Q: A lone histidine sits among the helical residues of this site, on a DNA uptake protein from Spiroplasma citri. The binder is a nanobody, and both chains are numbered sequentially.

Target: MIQNNTKFRTFQFGGLKFTVLHKTINDDDENNNSLVLLVKINQYQILLTGDISKKIEINLLKEQLYPITLLQVPHHGSETSSSLVFLHKIMPKVCFISGEKTKRQNYPAPIVIENLKTIRCQIYFTNGK

Starting nanobody: DVQLVESGGGLVQPGGSLRLSCAASGRTSDILLSGWFRQAPGKEREFVVAIFDDGITRDAVSLEGRFTISRDNAKNTVYLQINSLRPEDTAVYYCASVTPDGYERSSGYDFFDYWGQGTLVTVSS

Backbone model:
């Protein structure tokens, strides 16, 4: 049973602390069923967002996520996510964008790059093919 | 439908302090984030500080901690406390808010979808 308004599940593995912030919620948009994980390694916090949209980002605004060391930019930098409001909430130092998942979209969207630069996140691109 | 009205601007001496107020009315329960911007003469509007619904605050990376935002939920009012005022703080200060609709439609800097008219702060040189 998955509950959106209850305490998030936290577990440890290999010296890492994992917190599940979002998972399948019976959403018609398959991207919004992506797993969102906060991973703690000593003082570093890594936020893994999958392909979530702004709809899910709004829910994450309620969470205590500052400071984020490394952000996996949602949905390969799709304009459907990475709002400045969300980015201001979490203020990531390093942001990485996977460049491989688009068949019909030109990712990352220029607006997403602009937003990441506005909060001074250091941007790295990956080629995960 | 959110309306924002700033007050508290004026002429101040360098080194002084000033508190700006932003009274919100209308559908204030929709507000996700409130913030302050400023625009100095001849410059682009810049982000100063924001407060989220849960009380978390964020300021612009360059501000050196002189700007503090707070909120009184009972009065639907957000405050900007400016300390150690300098001549370069002379600007029109704007209150702004974000609602879910603005959040969904945001494209860069326009995620704040409601704005006040601004209040002028002048720091004598």

How do they meet?

A: All structures and binding effects here are computed, with no binder made or tested. That histidine, the target's H88, lies against the binder's F47, F52 and R58. Nearby, CDR3 reaches from the target's K54 and I58 across V85 to T118.

Q: The binder's L33, in CDR1, rests on the target's V85. What does L33M do?

A: Predicted affinity rises, and this becomes the working design. M33 also rests on V85, where its flexible chain may fit better.

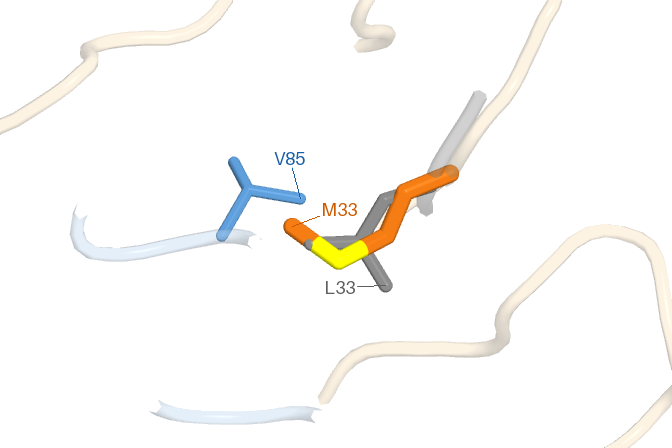
L33M beside V85, with the old side chain gray, the new one orange and target residues blue. Each close-up shows one of several predicted models, with close polar atoms joined by dashes; the description keeps to bonds found in a majority of the models.

Q: In CDR2, D54 forms a salt bridge with the target's K89. What about D54N?

A: The variant is predicted to bind far more weakly, and no reliable pose emerges. Asparagine keeps the size but loses the charge, suggesting that the pairing with K89 matters.

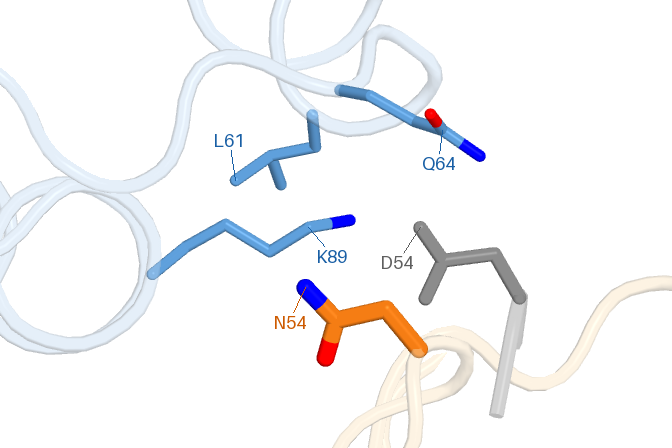
D54N with the target's L61, Q64 and K89.

Q: How does L32I fare, given that this CDR1 leucine leans on the target's I58?

A: It is predicted to be harmless, without a clear gain, so L32 stays. Isoleucine makes the same hydrophobic contact, and the binder's Y109 picks up a hydrogen bond to the target's H88.

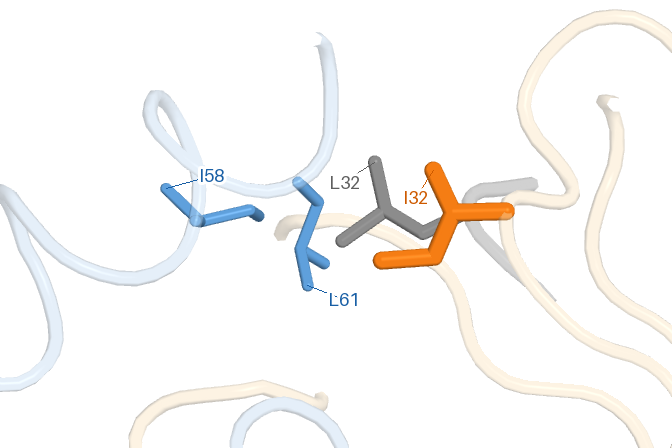
L32I near the target's I58 and L61.

Q: G108, in CDR3, grazes the target's K54, L84, I111 and N115. What happens with G108I?

A: Predicted affinity falls, and the pose is uncertain. A branched side chain may crowd this spot or restrict the loop's backbone.

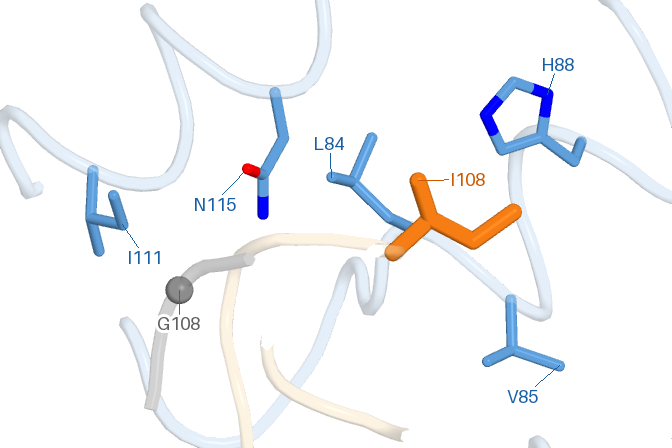
G108I laid onto the earlier pose, near the target's L84, I111 and N115.

Q: The backbone of S106, in CDR3, hydrogen-bonds to the target's K54. And S106G?

A: Predicted binding is about the same, and the mutation is set aside. Glycine keeps the bond, which needs no side chain, while the binder's F52 gains contact with the target's V85.

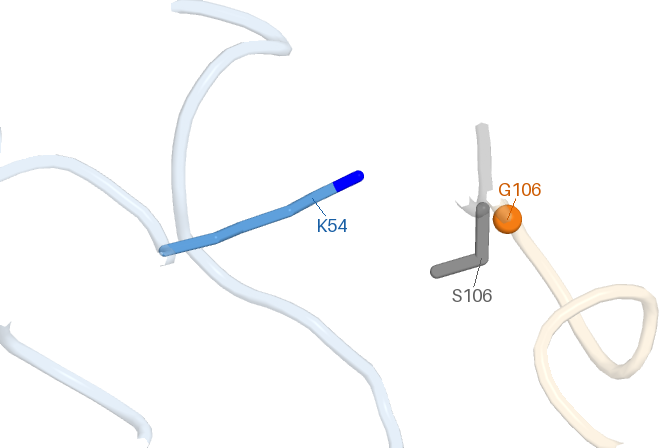
S106G beside the target's K54.

Q: What of D101E, at a CDR3 position with no lasting target contact?

A: Predicted affinity hardly moves, so D101 remains. Glutamate keeps the charge and likewise finds no steady partner.

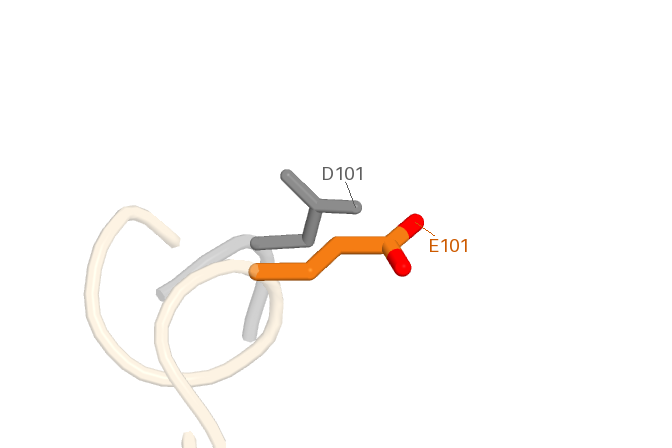
D101E, with no target residue close enough to draw.

Q: I56, in CDR2, lies against the target's K89. What does I56V change?

A: The mutation is predicted to be harmless but is not adopted. The shorter valine still reaches K89, and the bond from the binder's Y109 to H88 appears again.

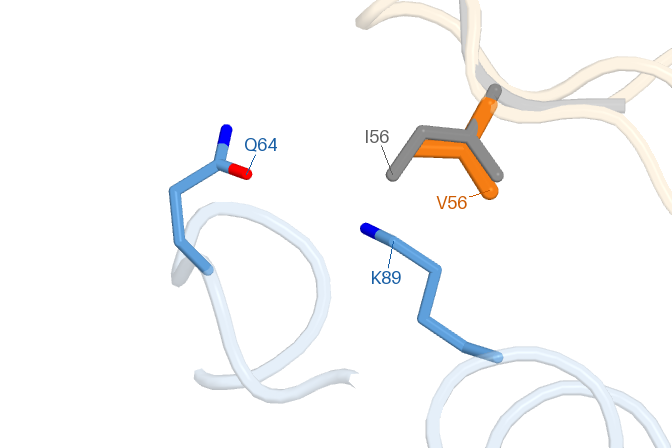
I56V with the target's Q64 and K89.

Q: F111, in CDR3, initially touches the target's L84 and V85 but has no steady contact in the working design. What about F111A?

A: This variant is predicted to bind far more tightly and becomes the working design. A111 only brushes V85, but the binder's F52 now meets V85, and its S107 hydrogen-bonds to the target's K54 and E79 backbone. The binder's Y103 loses a bond to S83. Removing the bulky ring may let the loop settle better.

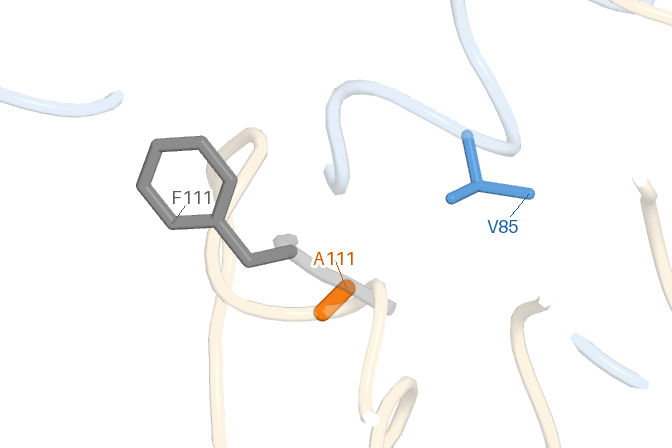
F111A near the target's V85.

Q: Besides those bonds, S107 touches the target's I111 and uses its backbone to bond with L84 and N115. How does S107R do?

A: Predicted affinity falls. Arginine keeps its backbone bonds and lies against E79 and I111, but the bonds to K54 and E79 vanish. A small polar side chain probably suits this space better.

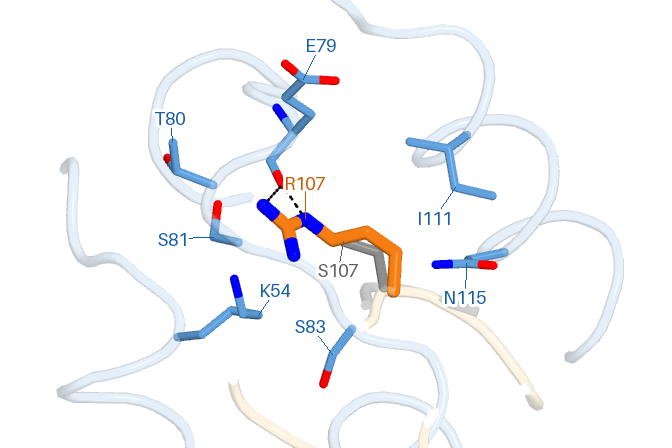
S107R among the target's K54, E79, I111 and N115.

Q: Take D54N, R105Q and Y109N together. D54 bonds to the target's Q64 and K89, R105 grazes K54, and Y109 touches L84 and T118 while hydrogen-bonding to H88.

A: The combination is predicted to be very harmful, leaving no dependable pose. D54N could account for that, given its effect alone, so the other mutations cannot be judged.

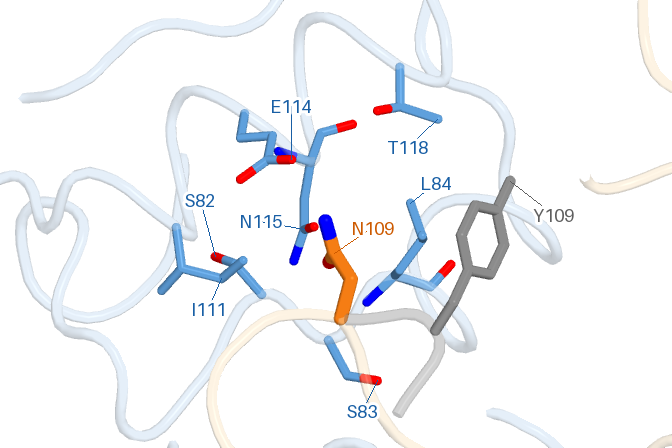
Y109N laid onto the earlier pose, near the target's L84, N115 and T118.

Q: And Y109P alone, replacing that CDR3 tyrosine against L84, T118 and H88?

A: Predicted affinity falls sharply. Proline retains only the L84 contact. It lacks tyrosine's reach and hydroxyl, and may also distort the loop.

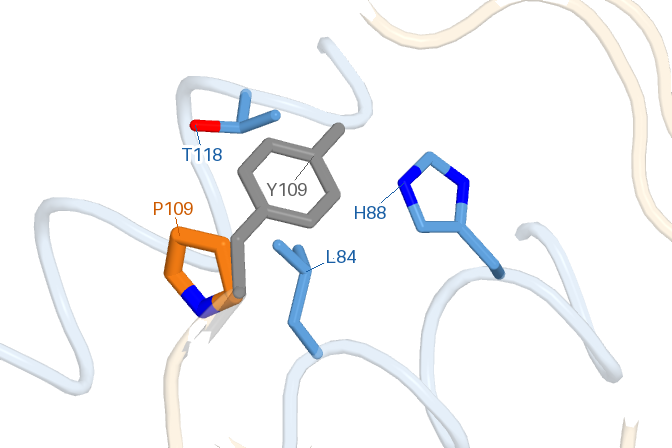
Y109P with the target's L84, H88 and T118.

Q: What about L32I, E104Q and S106G? L32 touches the target's I58, the backbone of E104 in CDR3 bonds to K54, and S106 now just skims K54 and S83.

A: Together they are predicted to be helpful, and all enter the working design. I32 stays on I58, and G106 bonds to K54 through its backbone. Q104 keeps its backbone bond, lies against K54 and also bonds to that lysine's backbone. The binder's Y103 gains contact with F86. L32I and S106G each looked neutral earlier, which hints at E104Q, but no variant isolates it.

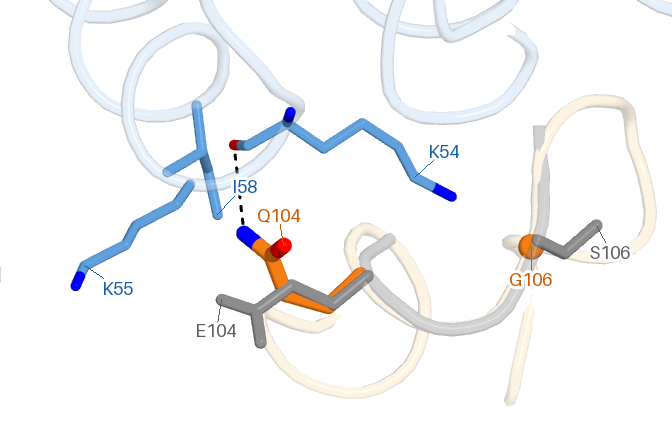
E104Q and S106G near the target's K54, K55 and I58.

Q: How do I32M, F52W and G108N combine? I32 meets the target's I58, F52 in CDR2 covers V85, H88 and K89, and G108 brushes L84 and N115.

A: The variant is predicted to bind more weakly. M32 keeps I58 and N108 presses on L84 and I111, but W52 loses V85. The binder's R58 and V61 also stop resting on H88 and R120, respectively. Added bulk may shift the binder, though no single mutation can be blamed.

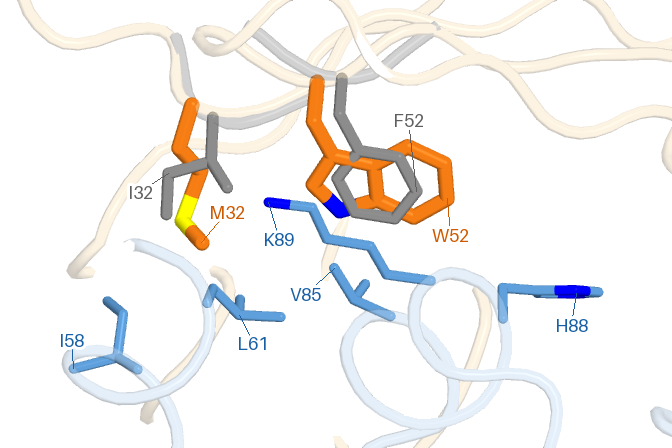
F52W and I32M with the target's I58, V85, H88 and K89.

Q: Consider D54E, S107G and G108N. D54 pairs with the target's K89, S107 holds L84, I111 and N115, and G108 skims L84 and N115.

A: Predicted affinity falls steeply. E54 keeps the salt bridge, and N108 touches L84 and I111 and bonds to N115. However, G107 loses the serine's hold, and the binder's Q104 loses its bonds to K54. A rearranged CDR3 is a plausible cause, though the mutations' effects cannot be separated.

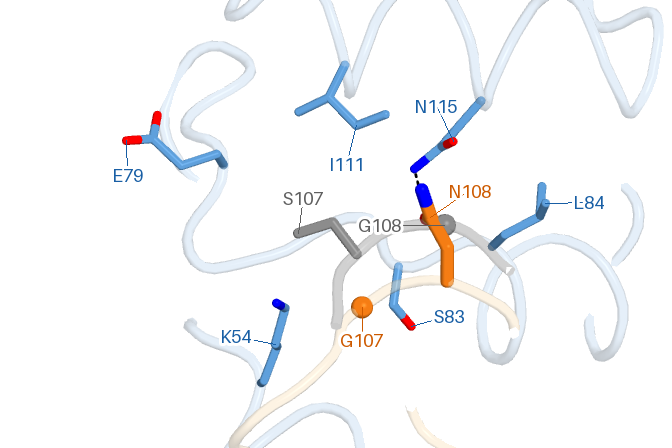
S107G and G108N near the target's K54, L84, I111 and N115.

Q: P100, in CDR3, makes glancing contact with the target's I58. What does P100F do?

A: It is predicted to be harmful. The ring settles on I58, but the binder's Y103 loses its packing against E57, L61 and F86. Proline may hold the loop in a shape that seats Y103.

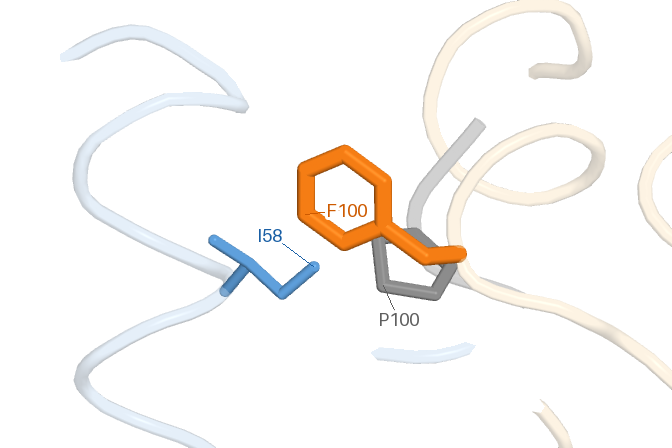
P100F beside the target's I58.

Q: What about I56N, Y103S and Q104Y? I56 rests on the target's K89, and Q104 holds K54. Y103 nestles among K54, E57, I58, L61, S83, V85 and F86, hydrogen-bonding to E57.

A: This variant is predicted to bind much more weakly. N56 only grazes Q64 and K89, and S103 touches just I58. Y104 keeps a backbone bond to K54 and leans on K55 and I58, apparently without making up for the emptied pocket.

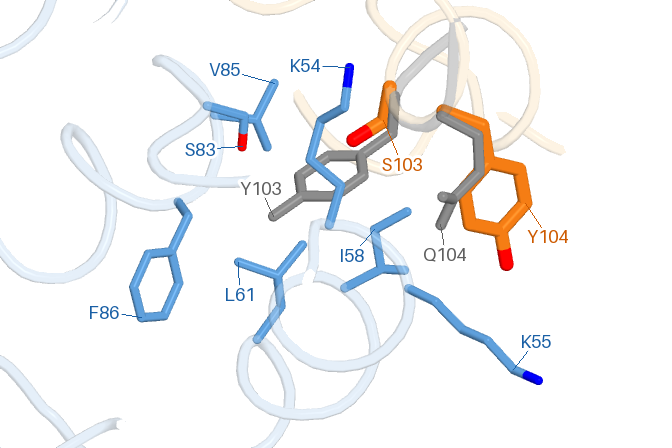
Y103S and Q104Y with the target's K54, K55, E57, I58 and V85.

Q: And I32R, I56V and Y103H, where I32 touches the target's I58, I56 touches K89 and Y103 fills that pocket?

A: Predicted affinity drops a long way. V56 stays on K89, but H103 has no stable contact, and R32 lies on the target's L61, close to the like charge of K62. Since I56V looked harmless earlier, the vacated pocket and charge repulsion are the likelier causes.

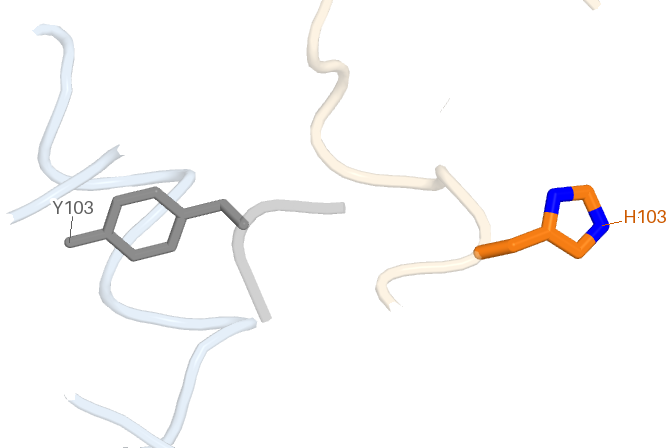
Y103H with the old binder laid onto the new pose, and no target residue close enough to draw.

Q: What does Y103S do by itself to that tyrosine's grip on E57 and its neighbors?

A: The mutation is predicted to be harmful, though less so than alongside I56N and Q104Y. Serine reaches only I58, the binder's F52 loses V85, and Q104 loosens its hold on K54. The large ring seems both to fill the pocket and to steady nearby contacts.

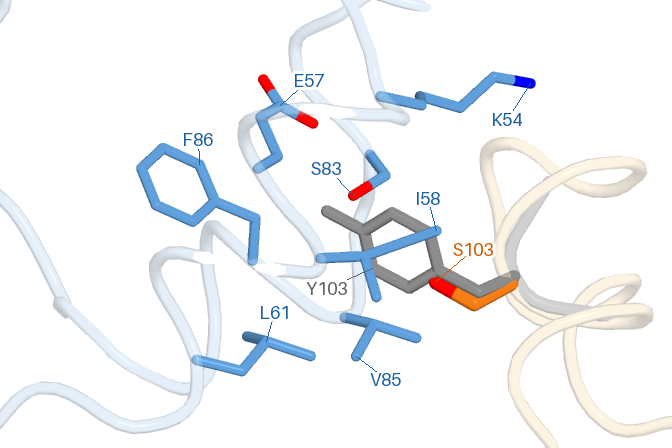
Y103S among the target's K54, E57, I58, L61, V85 and F86.

Q: Which design comes out best overall?

A: The one carrying L32I, L33M, E104Q, S106G and F111A. It is predicted to bind far more tightly than the start, with a confidently modelled interface.

Final nanobody: DVQLVESGGGLVQPGGSLRLSCAASGRTSDIIMSGWFRQAPGKEREFVVAIFDDGITRDAVSLEGRFTISRDNAKNTVYLQINSLRPEDTAVYYCASVTPDGYQRGSGYDAFDYWGQGTLVTVSS

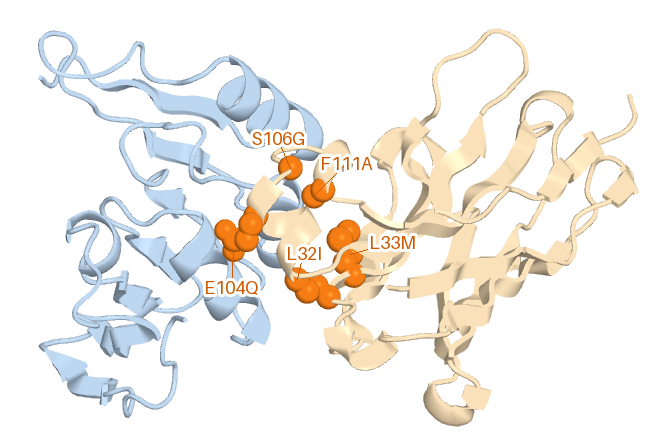
The final complex, with the target pale blue, the binder pale orange and side chains that differ from the start as orange spheres.

Q: What does this target want from a binder?

A: The predictions favor tyrosine at binder position 103, filling the pocket between the target's I58 and V85 and bonding to E57. They favor another at 109 for L84, T118 and H88, and aspartate at 54 opposite K89. Hydrophobic side chains at 32 and 33 cover I58 and V85, while F47, F52 and R58 surround H88, though those three are never varied singly.

Within CDR3, they favor proline at 100, serine at 107, glycine at 108 and alanine at 111, with Q104 and G106 bonding to the target's K54. They disfavor neutralizing D54, shrinking either tyrosine, adding bulk at 100, 107, 108 or 111 and, less certainly, placing a positive charge near the target's K62.